# Editing an antibody Fv against a Bradyrhizobium DUF6894 protein

The target was a DUF6894 domain-containing protein from Bradyrhizobium.

Target sequence: MPRFYFDLRDGDKLAVDEEGLELPDIGAVQAEAAISLADMARDAVHSTPLVRNGHRMAIEVRDDAGPVMQVRFSFEVETRKH

Starting Fv, numbered sequentially along each chain: VH: QVQLQESGPGLVAPSQSLSITCTVSGFSFTDYGFNWVRQPPGKGLEWLGMILRDGTRSYNSALKSRLSISKDNSKSQVFLKMNSLHTDDTARYYCARERYLLMDYWGQGTTLTVSS VL: DIVLTQSPASLSASVGETVTITCRASGNIYGELAWYQQKQGKSPQLLVYSASNLEDGVPSRFSGSGSGTQYSLKINSLQPEDFGSYYCQHYTLISSTFGGGTKLEIK

Backbone model:
Amino acid sequence: MPRFYFDLRDGDKLAVDEEGLELPDIGAVQAEAAISLADMARDAVHSTPLVRNGHRMAIEVRDDAGPVMQVRFSFEVETRKH
Amino acid sequence: QVQLQESGPGLVAPSQSLSITCTVSGFSFTDYGFNWVRQPPGKGLEWLGMILRDGTRSYNSALKSRLSISKDNSKSQVFLKMNSLHTDDTARYYCARERYLLMDYWGQGTTLTVSS
Amino acid sequence: DIVLTQSPASLSASVGETVTITCRASGNIYGELAWYQQKQGKSPQLLVYSASNLEDGVPSRFSGSGSGTQYSLKINSLQPEDFGSYYCQHYTLISSTFGGGTKLEIK
């Protein structure tokens, strides 16, 4: 099976995946990236103040040939007054 | 009864490599990430790096070229390796459990002395 | 990279006094700040996260506050067990940095 690498982006910092994971197809890759990112976002919400805007997280997926896909999460709060 | 225990070589010569093991018990190892933190004698805390529960690693940018963090899920162990040791790497080395981005439980630490 | 500057570096106080320790960040950290206590010869322990939330089991005489670049830890009515060092920490998903520490000594 092909091997894919799931780099974790948090703002302008990047944690590079050096091990990777063997997955059969792009659908499996997308599911893995999306589930992993949702899990990390849930953990961050517990310890991150609610008023923060524009915080961006992503999983940047690559293979031996280069970039494959990117799955993004951003947290946006708009406060409206009458 | 959450427990983390660091073990390492104690004394190492300059230019050699360090390997420290953190052995944990009292919780499900695969549900948590881990951090490595060091403290030189009489000085403050310095974050070295982390391994998230999914195996993702991140390092202090100033030390990244010399560090490697890994884990063995079957042994409930986390490993820190550091190459090219200097005398200023002399410190107490801690592992800490990561929960919700925070270090909620720490080991007692193990002392490394780097001396010619 | 965020740099945290703690002040004072050391502080002498008596049991029963109230003290405040500050942590200044080199840029906005959006309340992603924790405080740790390290008693002499012991490992650090988490006190506060999200700038102002007390970790379970931490006495209510501890309180954290701040926003933007300015954060504080206040200890009301110091007890003998409160003497030691205090560290602020900025944390993200994949990075962490500590302030230089504040040593709180008995007067």
């Amino acid at each position: 099976m092909p091997r894919f690498y799931f780099d974790l982006r948090d703002g302008d910092k990047l944690a590079v995946d050096e091990e990777g994971l063997e997955l059969p197809d792009i659908g499996a890759v997308q599911a893995e990236a999306a589930i992993s990112l949702a899990d990390m976002a849930r953990d961050a919400v517990h310890s991150t103040p609610l008023v923060r805007n524009g915080h961006r997280m992503a999983i940047e997926v690559r293979d031996d040939a280069g970039p494959v896909m990117q799955v993004r999460f951003s947290f946006e709060v708009e406060t409206r007054k009458h | 009864q959450v427990q983390l225990q660091e073990s390492g070589p104690g004394l190492v010569a300059p230019s050699q490599s360090l390997s420290i093991t953190c052995t944990v018990s009292g919780f499900s190892f695969t549900d948590y990430g881990f951090n490595w933190v060091r403290q030189p004698p009489g000085k403050g805390l310095e974050w070295l790096g982390m391994i998230l529960r999914d195996g993702t690693r991140s390092y202090n940018s100033a030390l990244k070229s010399r560090l490697s963090i890994s884990k063995d899920n079957s042994k409930s162990q986390v490993f820190l390796k550091m190459n090219s040791l200097h005398t200023d790497d002399t410190a107490r080395y801690y592992c800490a459990r990561e929960r919700y981005l925070l270090m909620d439980y720490w080991g007692q630490g193990t002392t490394l002395t780097v001396s010619s | 990279d965020i740099v945290l500057t703690q002040s004072p570096a050391s502080l002498s106080a008596s049991v029963g006094e109230t003290v405040t320790i500050t942590c200044r960040a080199s840029g906005n950290i959006y309340g992603e700040l924790a405080w740790y206590q390290q008693k002499q010869g012991k490992s650090p322990q988490l006190l506060v996260y999200s700038a102002s939330n007390l970790e379970d089991g931490v006495p209510s005489r501890f309180s954290g506050s701040g926003s933007g670049t300015q954060y504080s830890l206040k200890i009301n009515s110091l007890q003998p067990e409160d003497f030691g060092s205090y560290y602020c920490q900025h944390y993200t998903l994949i990075s962490s940095t500590f302030g230089g520490g504040t040593k709180l000594e008995i007067k």

All structures and binding effects described here were predicted by computation, and none was measured.

## 1. VL E32D

VL E32, in CDR-L1, lay against target T48 and R52 and formed a salt bridge with the arginine. Carrying E32D, the binder was predicted to bind about as well as the starting design, which remained the reference. The shorter acid gave up the packing on R52 but kept the salt bridge and the T48 contact, which probably explains the tie.

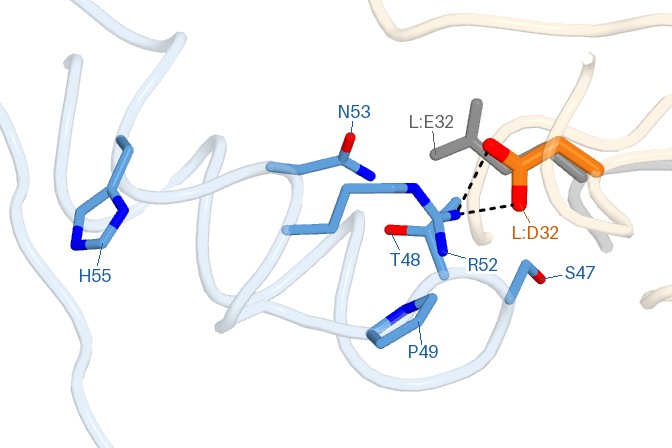
VL E32D near target T48 and R52, with the old side chain in gray, the new one in orange and target residues in blue. These views use one predicted model apiece and draw its polar contacts as dashes; the discussion ignores those that don't recur across predictions.

## 2. VH G33T

VH G33, in CDR-H1, had no consistent contact with the target. With G33T, the modelled complex seemed more tightly bound, and this variant became the reference. The threonine made no lasting contact either, but VH L52 and D54 now leaned on target M40, and VH R53 hydrogen-bonded to the backbone of target D39. I suspect an indirect effect, with the branched side chain repositioning neighbouring CDR-H2.

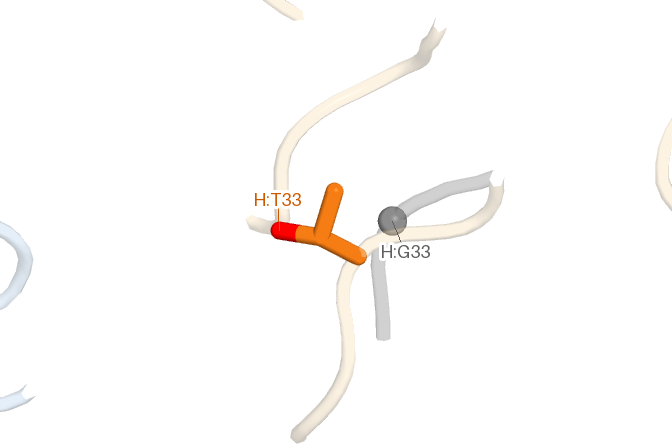
VH G33T, with no target residue near enough to be drawn.

## 3. VL I29F

VL I29, in CDR-L1, only grazed target R52. Predicted binding after I29F fell sharply, and the edit was dropped. No reliable pose emerged, so contacts cannot explain the loss. This position usually points inward to support the loop, where a phenyl ring may not have fitted.

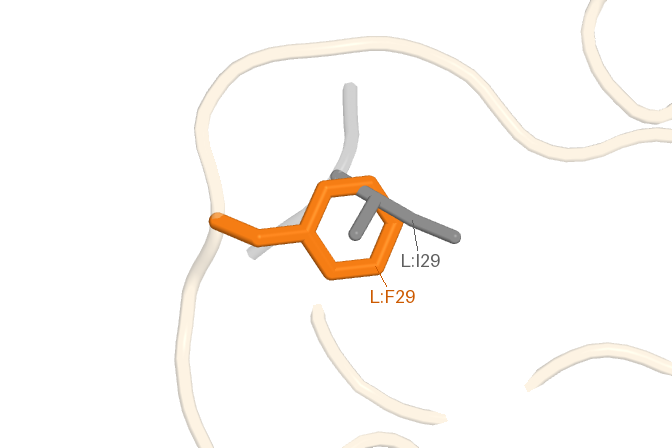
VL I29F, with no target residue within drawing range.

## 4. VH R57Y

VH R57, in CDR-H2, formed a salt bridge with E19 in a target loop. Carrying R57Y, the binder was predicted to bind less well than the reference, so the arginine stayed. The tyrosine rested on target V16 and E18 and made a main-chain hydrogen bond with V16, but the salt bridge went, as did the VH R53 bond to target D39 and the VH D54 contact with target M40. A positive charge probably suits this acidic loop better than a ring.

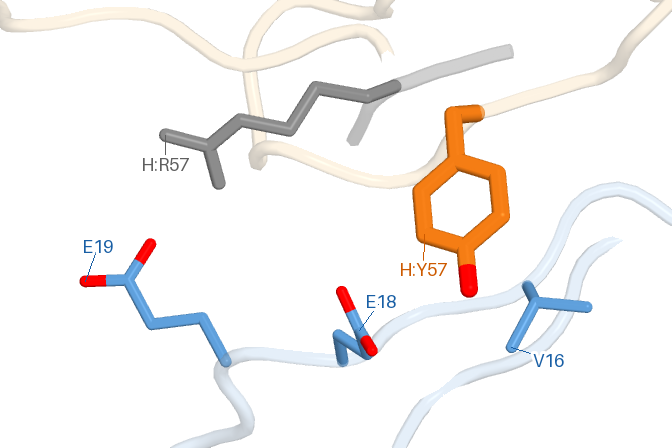
VH R57Y beside target V16, E18 and E19.

## 5. VL Y91D

VL Y91, in CDR-L3, sat against target S47 and hydrogen-bonded to its backbone. With Y91D, the complex seemed far more loosely bound in the prediction, and the variant was discarded. It could not be placed confidently on the target. Aspartate is presumably too short to replace the tyrosine's contacts, and its charge would be costly to bury.

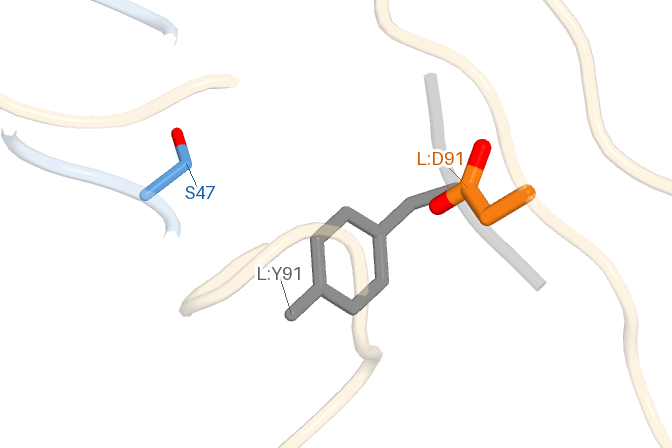
VL Y91D and target S47.

## 6. VH L101F

VH L101, in CDR-H3, packed against D43 and A44 on a target helix. Computed binding after L101F was much reduced, and the leucine was kept. Again there was no trustworthy pose to inspect. My guess is that the space against the helix could not take a larger, rigid ring.

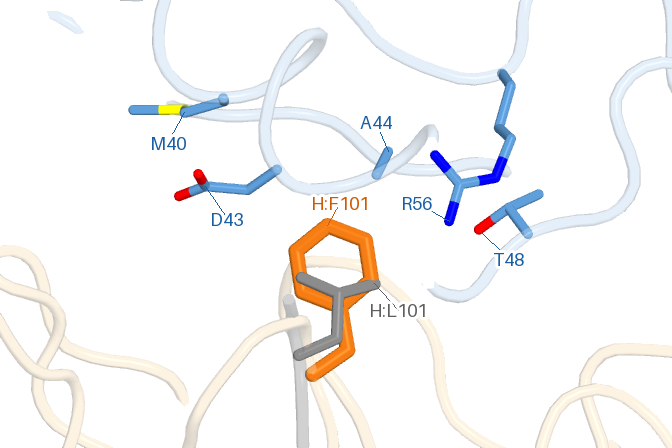
VH L101F near target M40, D43 and A44.

## 7. VH D54S and L102I

VH D54, in CDR-H2, hydrogen-bonded to target S36 and touched M40, while VH L102, in CDR-H3, merely brushed target S47. Carrying D54S and L102I, the binder was essentially unchanged in predicted binding, and the reference stood. Neither new residue held a contact. VH L52 left target M40 and VH R53 lost its bond to target D39, while VH T56 reached target L8. The old side chains seemed dispensable, although opposing effects could have cancelled.

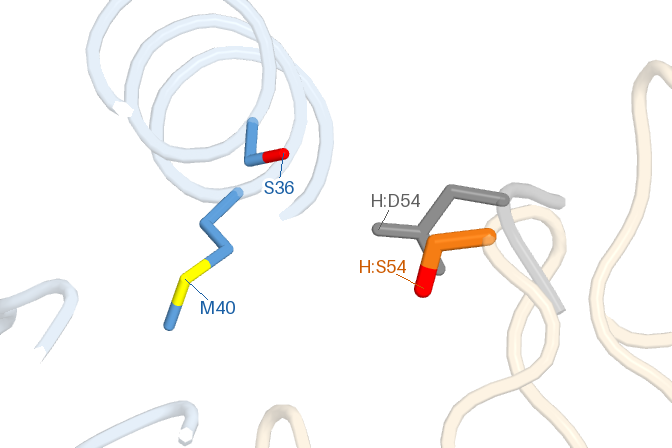
VH D54S beside target S36 and M40.

## 8. VL S50R

VL S50, in CDR-L2, hydrogen-bonded to the backbone of target S47 and lay against P49. With S50R, the modelled complex seemed more loosely bound, and the edit was not kept. The arginine bonded to the backbone of target H46 instead and rested on S47. Despite a new salt bridge from VL E32 to target R56, VH L52 and D54 both left target M40. The long side chain may have nudged the Fv out of its seat.

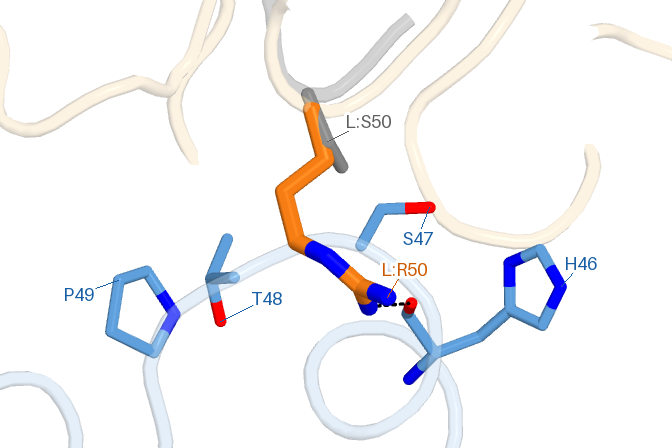
VL S50R along the target loop from H46 to P49.

## 9. VL E32D

In the reference, which now contained VH T33, VL E32 packed against target R52 and formed a salt bridge with it. Predicted binding after E32D improved, and the variant became the reference. The aspartate traded those contacts for a hydrogen bond to target T48, and the VL Y30 backbone bonded to target R52. VH T56 gained target L8, while CDR-H2 lost its M40 contacts and the D39 bond. The shorter acid perhaps let CDR-L1 settle closer. Since the same edit was neutral in variant 1, its benefit may have depended on VH T33.

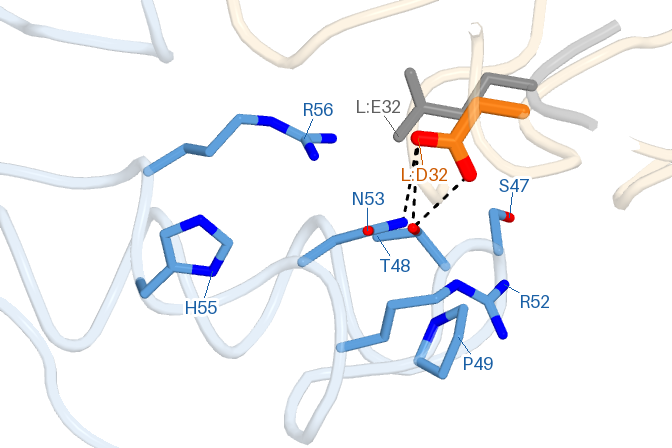
VL E32D with target T48, R52, N53 and nearby residues.

## 10. VH D54N

By this point VH D54 had no persistent target contact. Carrying D54N, the binder was predicted to bind better, and it took over as the reference. The asparagine lightly touched target F6, L8 and S36, and VH R53 packed against target D39. A neutral amide plausibly suits this partly hydrophobic spot better than an acid. Losing the charge may not be the whole explanation, since the serine in variant 7, albeit paired with another edit, brought no gain.

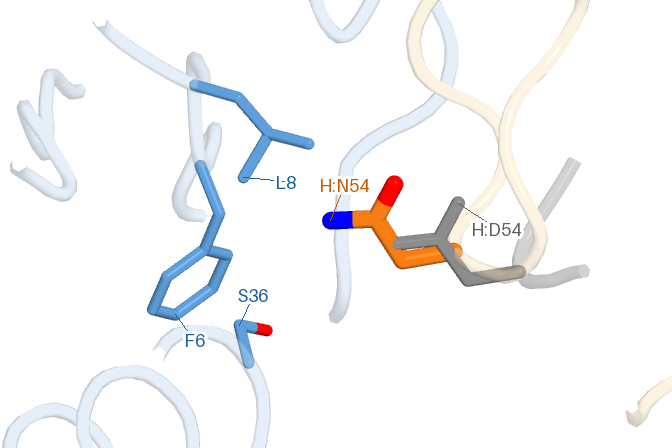
VH D54N facing target F6, L8 and S36.

## 11. VH T56P

VH T56, in CDR-H2, lay across target L8, A15, V16 and D17. With T56P, the predicted complex seemed tighter, giving a new reference. The proline kept all of these but V16 and added none, so contacts alone do not explain the gain. Its ring may have stiffened the loop while offering a nonpolar face to the target's strands.

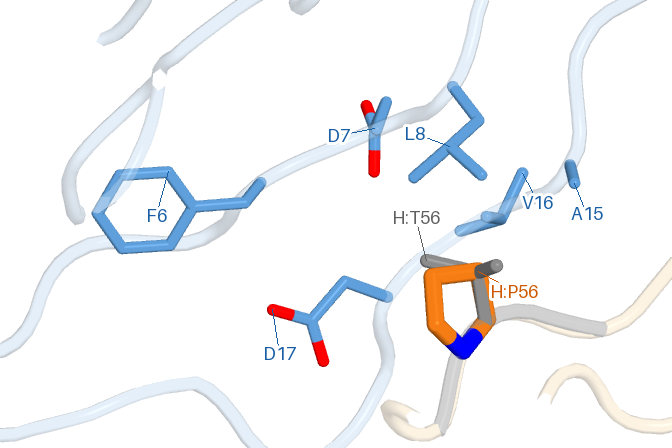
VH T56P against target L8, A15, V16 and D17.

## 12. VL Y30S

VL Y30, in CDR-L1, touched target R52 and hydrogen-bonded to it through the main chain. Computed binding after Y30S was about the same, so the reference kept its tyrosine. The serine preserved both interactions, and VL D32 picked up a hydrogen bond to target N53. The backbone apparently mattered more here than the ring.

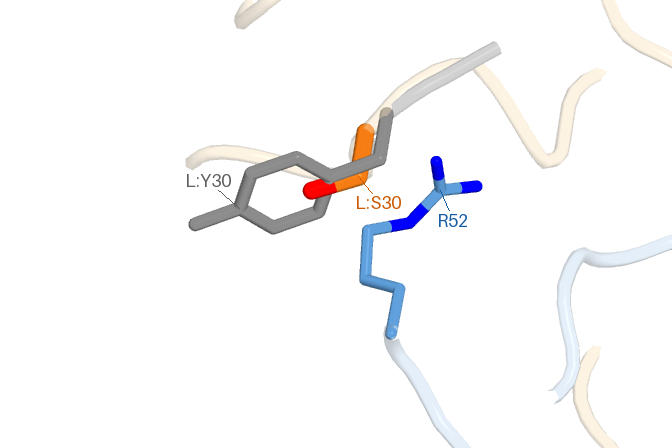
VL Y30S next to target R52.

## 13. VH L101A

VH L101 still rested on target D43 and A44. Carrying L101A, the binder was weaker than the reference in predicted binding and was set aside. The alanine lost the helix and only skimmed target L50. Some packing appeared elsewhere, but the hydrogen bonds from VH Y100 to target S47 and from VL D32 to target T48 disappeared. Together with variant 6, this suggested a space that alanine underfills and phenylalanine overfills.

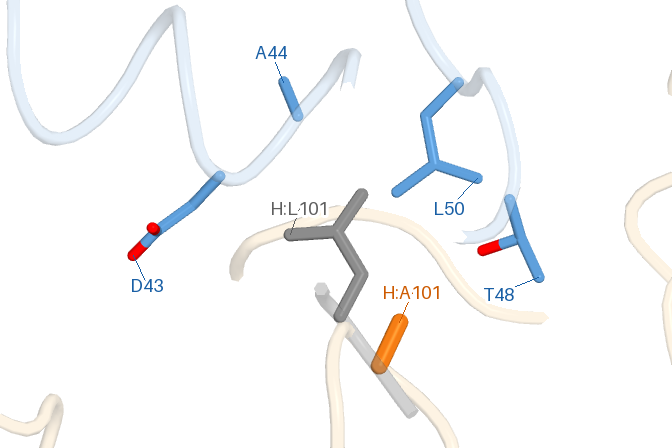
VH L101A near target D43, A44 and L50.

## 14. VH Y59D

VH Y59, at the end of CDR-H2, made only glancing contact with target E18. With Y59D, the modelled complex seemed about as tightly bound, and the reference did not change. The aspartate stayed clear of the target, so the position was probably too peripheral to matter much.

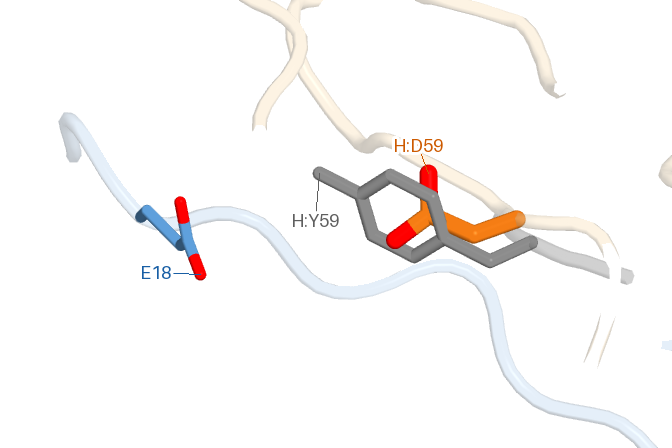
VH Y59D and target E18.

## 15. VH L52A and Y100H

VH L52, in CDR-H2, grazed target L8 and A15. VH Y100, in CDR-H3, packed against target D43 and H46, with a main-chain hydrogen bond to S47. Predicted binding after L52A and Y100H improved, and both edits entered the reference. The alanine still brushed L8, and the histidine kept H46 and the S47 bond but let go of D43. VL D32 gained a hydrogen bond to target N53, and VL I94 packed against target L8. Two smaller side chains may have allowed a closer fit, but neither edit was tested alone.

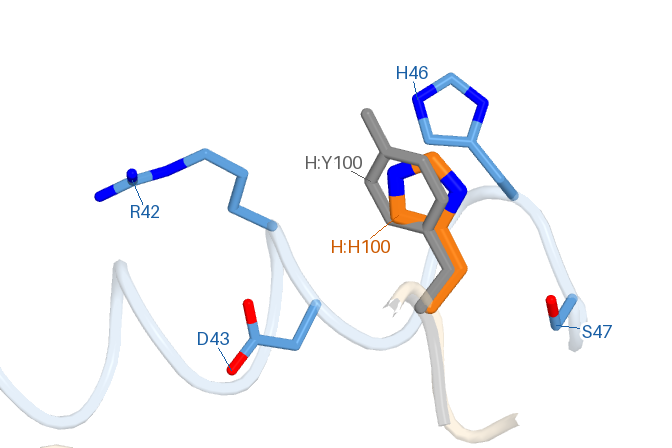
VH Y100H near target R42, D43, H46 and S47.

## 16. VH S58Y and VL S95E

VH S58, in CDR-H2, touched target A15, and VL S95, in CDR-L3, hydrogen-bonded to target K13. Carrying S58Y and S95E, the binder was predicted to bind far less well, and both edits were dropped. The tyrosine packed against target L8 and A15, and the glutamate formed a salt bridge with K13. However, VL D32 lost target N53 and VL L93 lost target A44. The larger side chains may have levered the Fv away, though the blame cannot be assigned to either one.

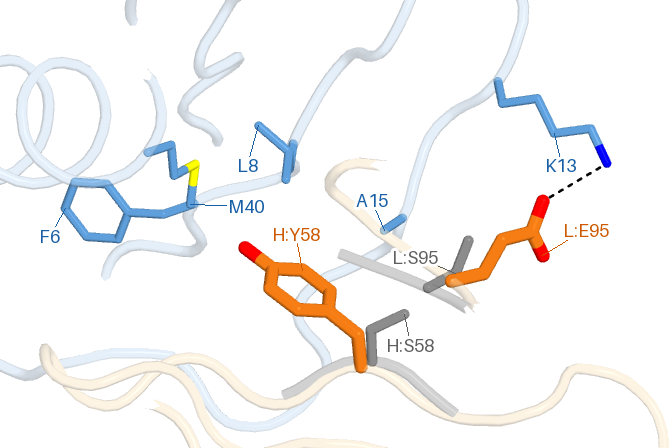
VH S58Y and VL S95E near target L8, K13 and A15, with the old binder laid onto the new pose.

## What the predictions favor

The best design was variant 15, carrying VH G33T, L52A, D54N, T56P and Y100H together with VL E32D. It was predicted to bind far better than the starting Fv, with a confidently modelled interface.

Final sequences: VH: QVQLQESGPGLVAPSQSLSITCTVSGFSFTDYTFNWVRQPPGKGLEWLGMIARNGPRSYNSALKSRLSISKDNSKSQVFLKMNSLHTDDTARYYCARERHLLMDYWGQGTTLTVSS VL: DIVLTQSPASLSASVGETVTITCRASGNIYGDLAWYQQKQGKSPQLLVYSASNLEDGVPSRFSGSGSGTQYSLKINSLQPEDFGSYYCQHYTLISSTFGGGTKLEIK

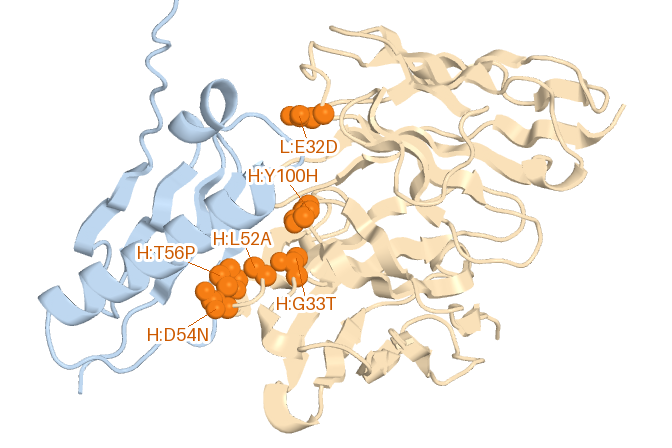
The whole final complex, with the target in pale blue, the binder in pale orange and side chains that differ from the start as orange spheres.

Along the target's helix and the loop after it, the predictions favor a medium-sized aliphatic residue at VH 101 against D43 and A44. They also favor hydrogen bonds to target S47 from the VH 100 main chain, a serine at VL 50 and a tyrosine at VL 91. A short acid at VL 32 suits target T48, R52 and N53.

On the strand side, they favor a compact CDR-H2, with asparagine at VH 54 bonding to target S36 on the adjoining helix and proline at VH 56 over target L8 and A15. Threonine at VH 33 appears to help indirectly, and arginine at VH 57 answers target E19. VL L93 and I94 supplied broad nonpolar packing, and VH R53 and VL D1 paired with target D43 and K13, but these four were never edited.

The main thing to avoid is added bulk at VL 29, VL 50 or VH 101, or at VH 58 and VL 95 together, even where it brings new contacts. The predictions also argue against shrinking VH 101 to alanine, putting an acid at VL 91, or trading the charge at VH 57 for a ring.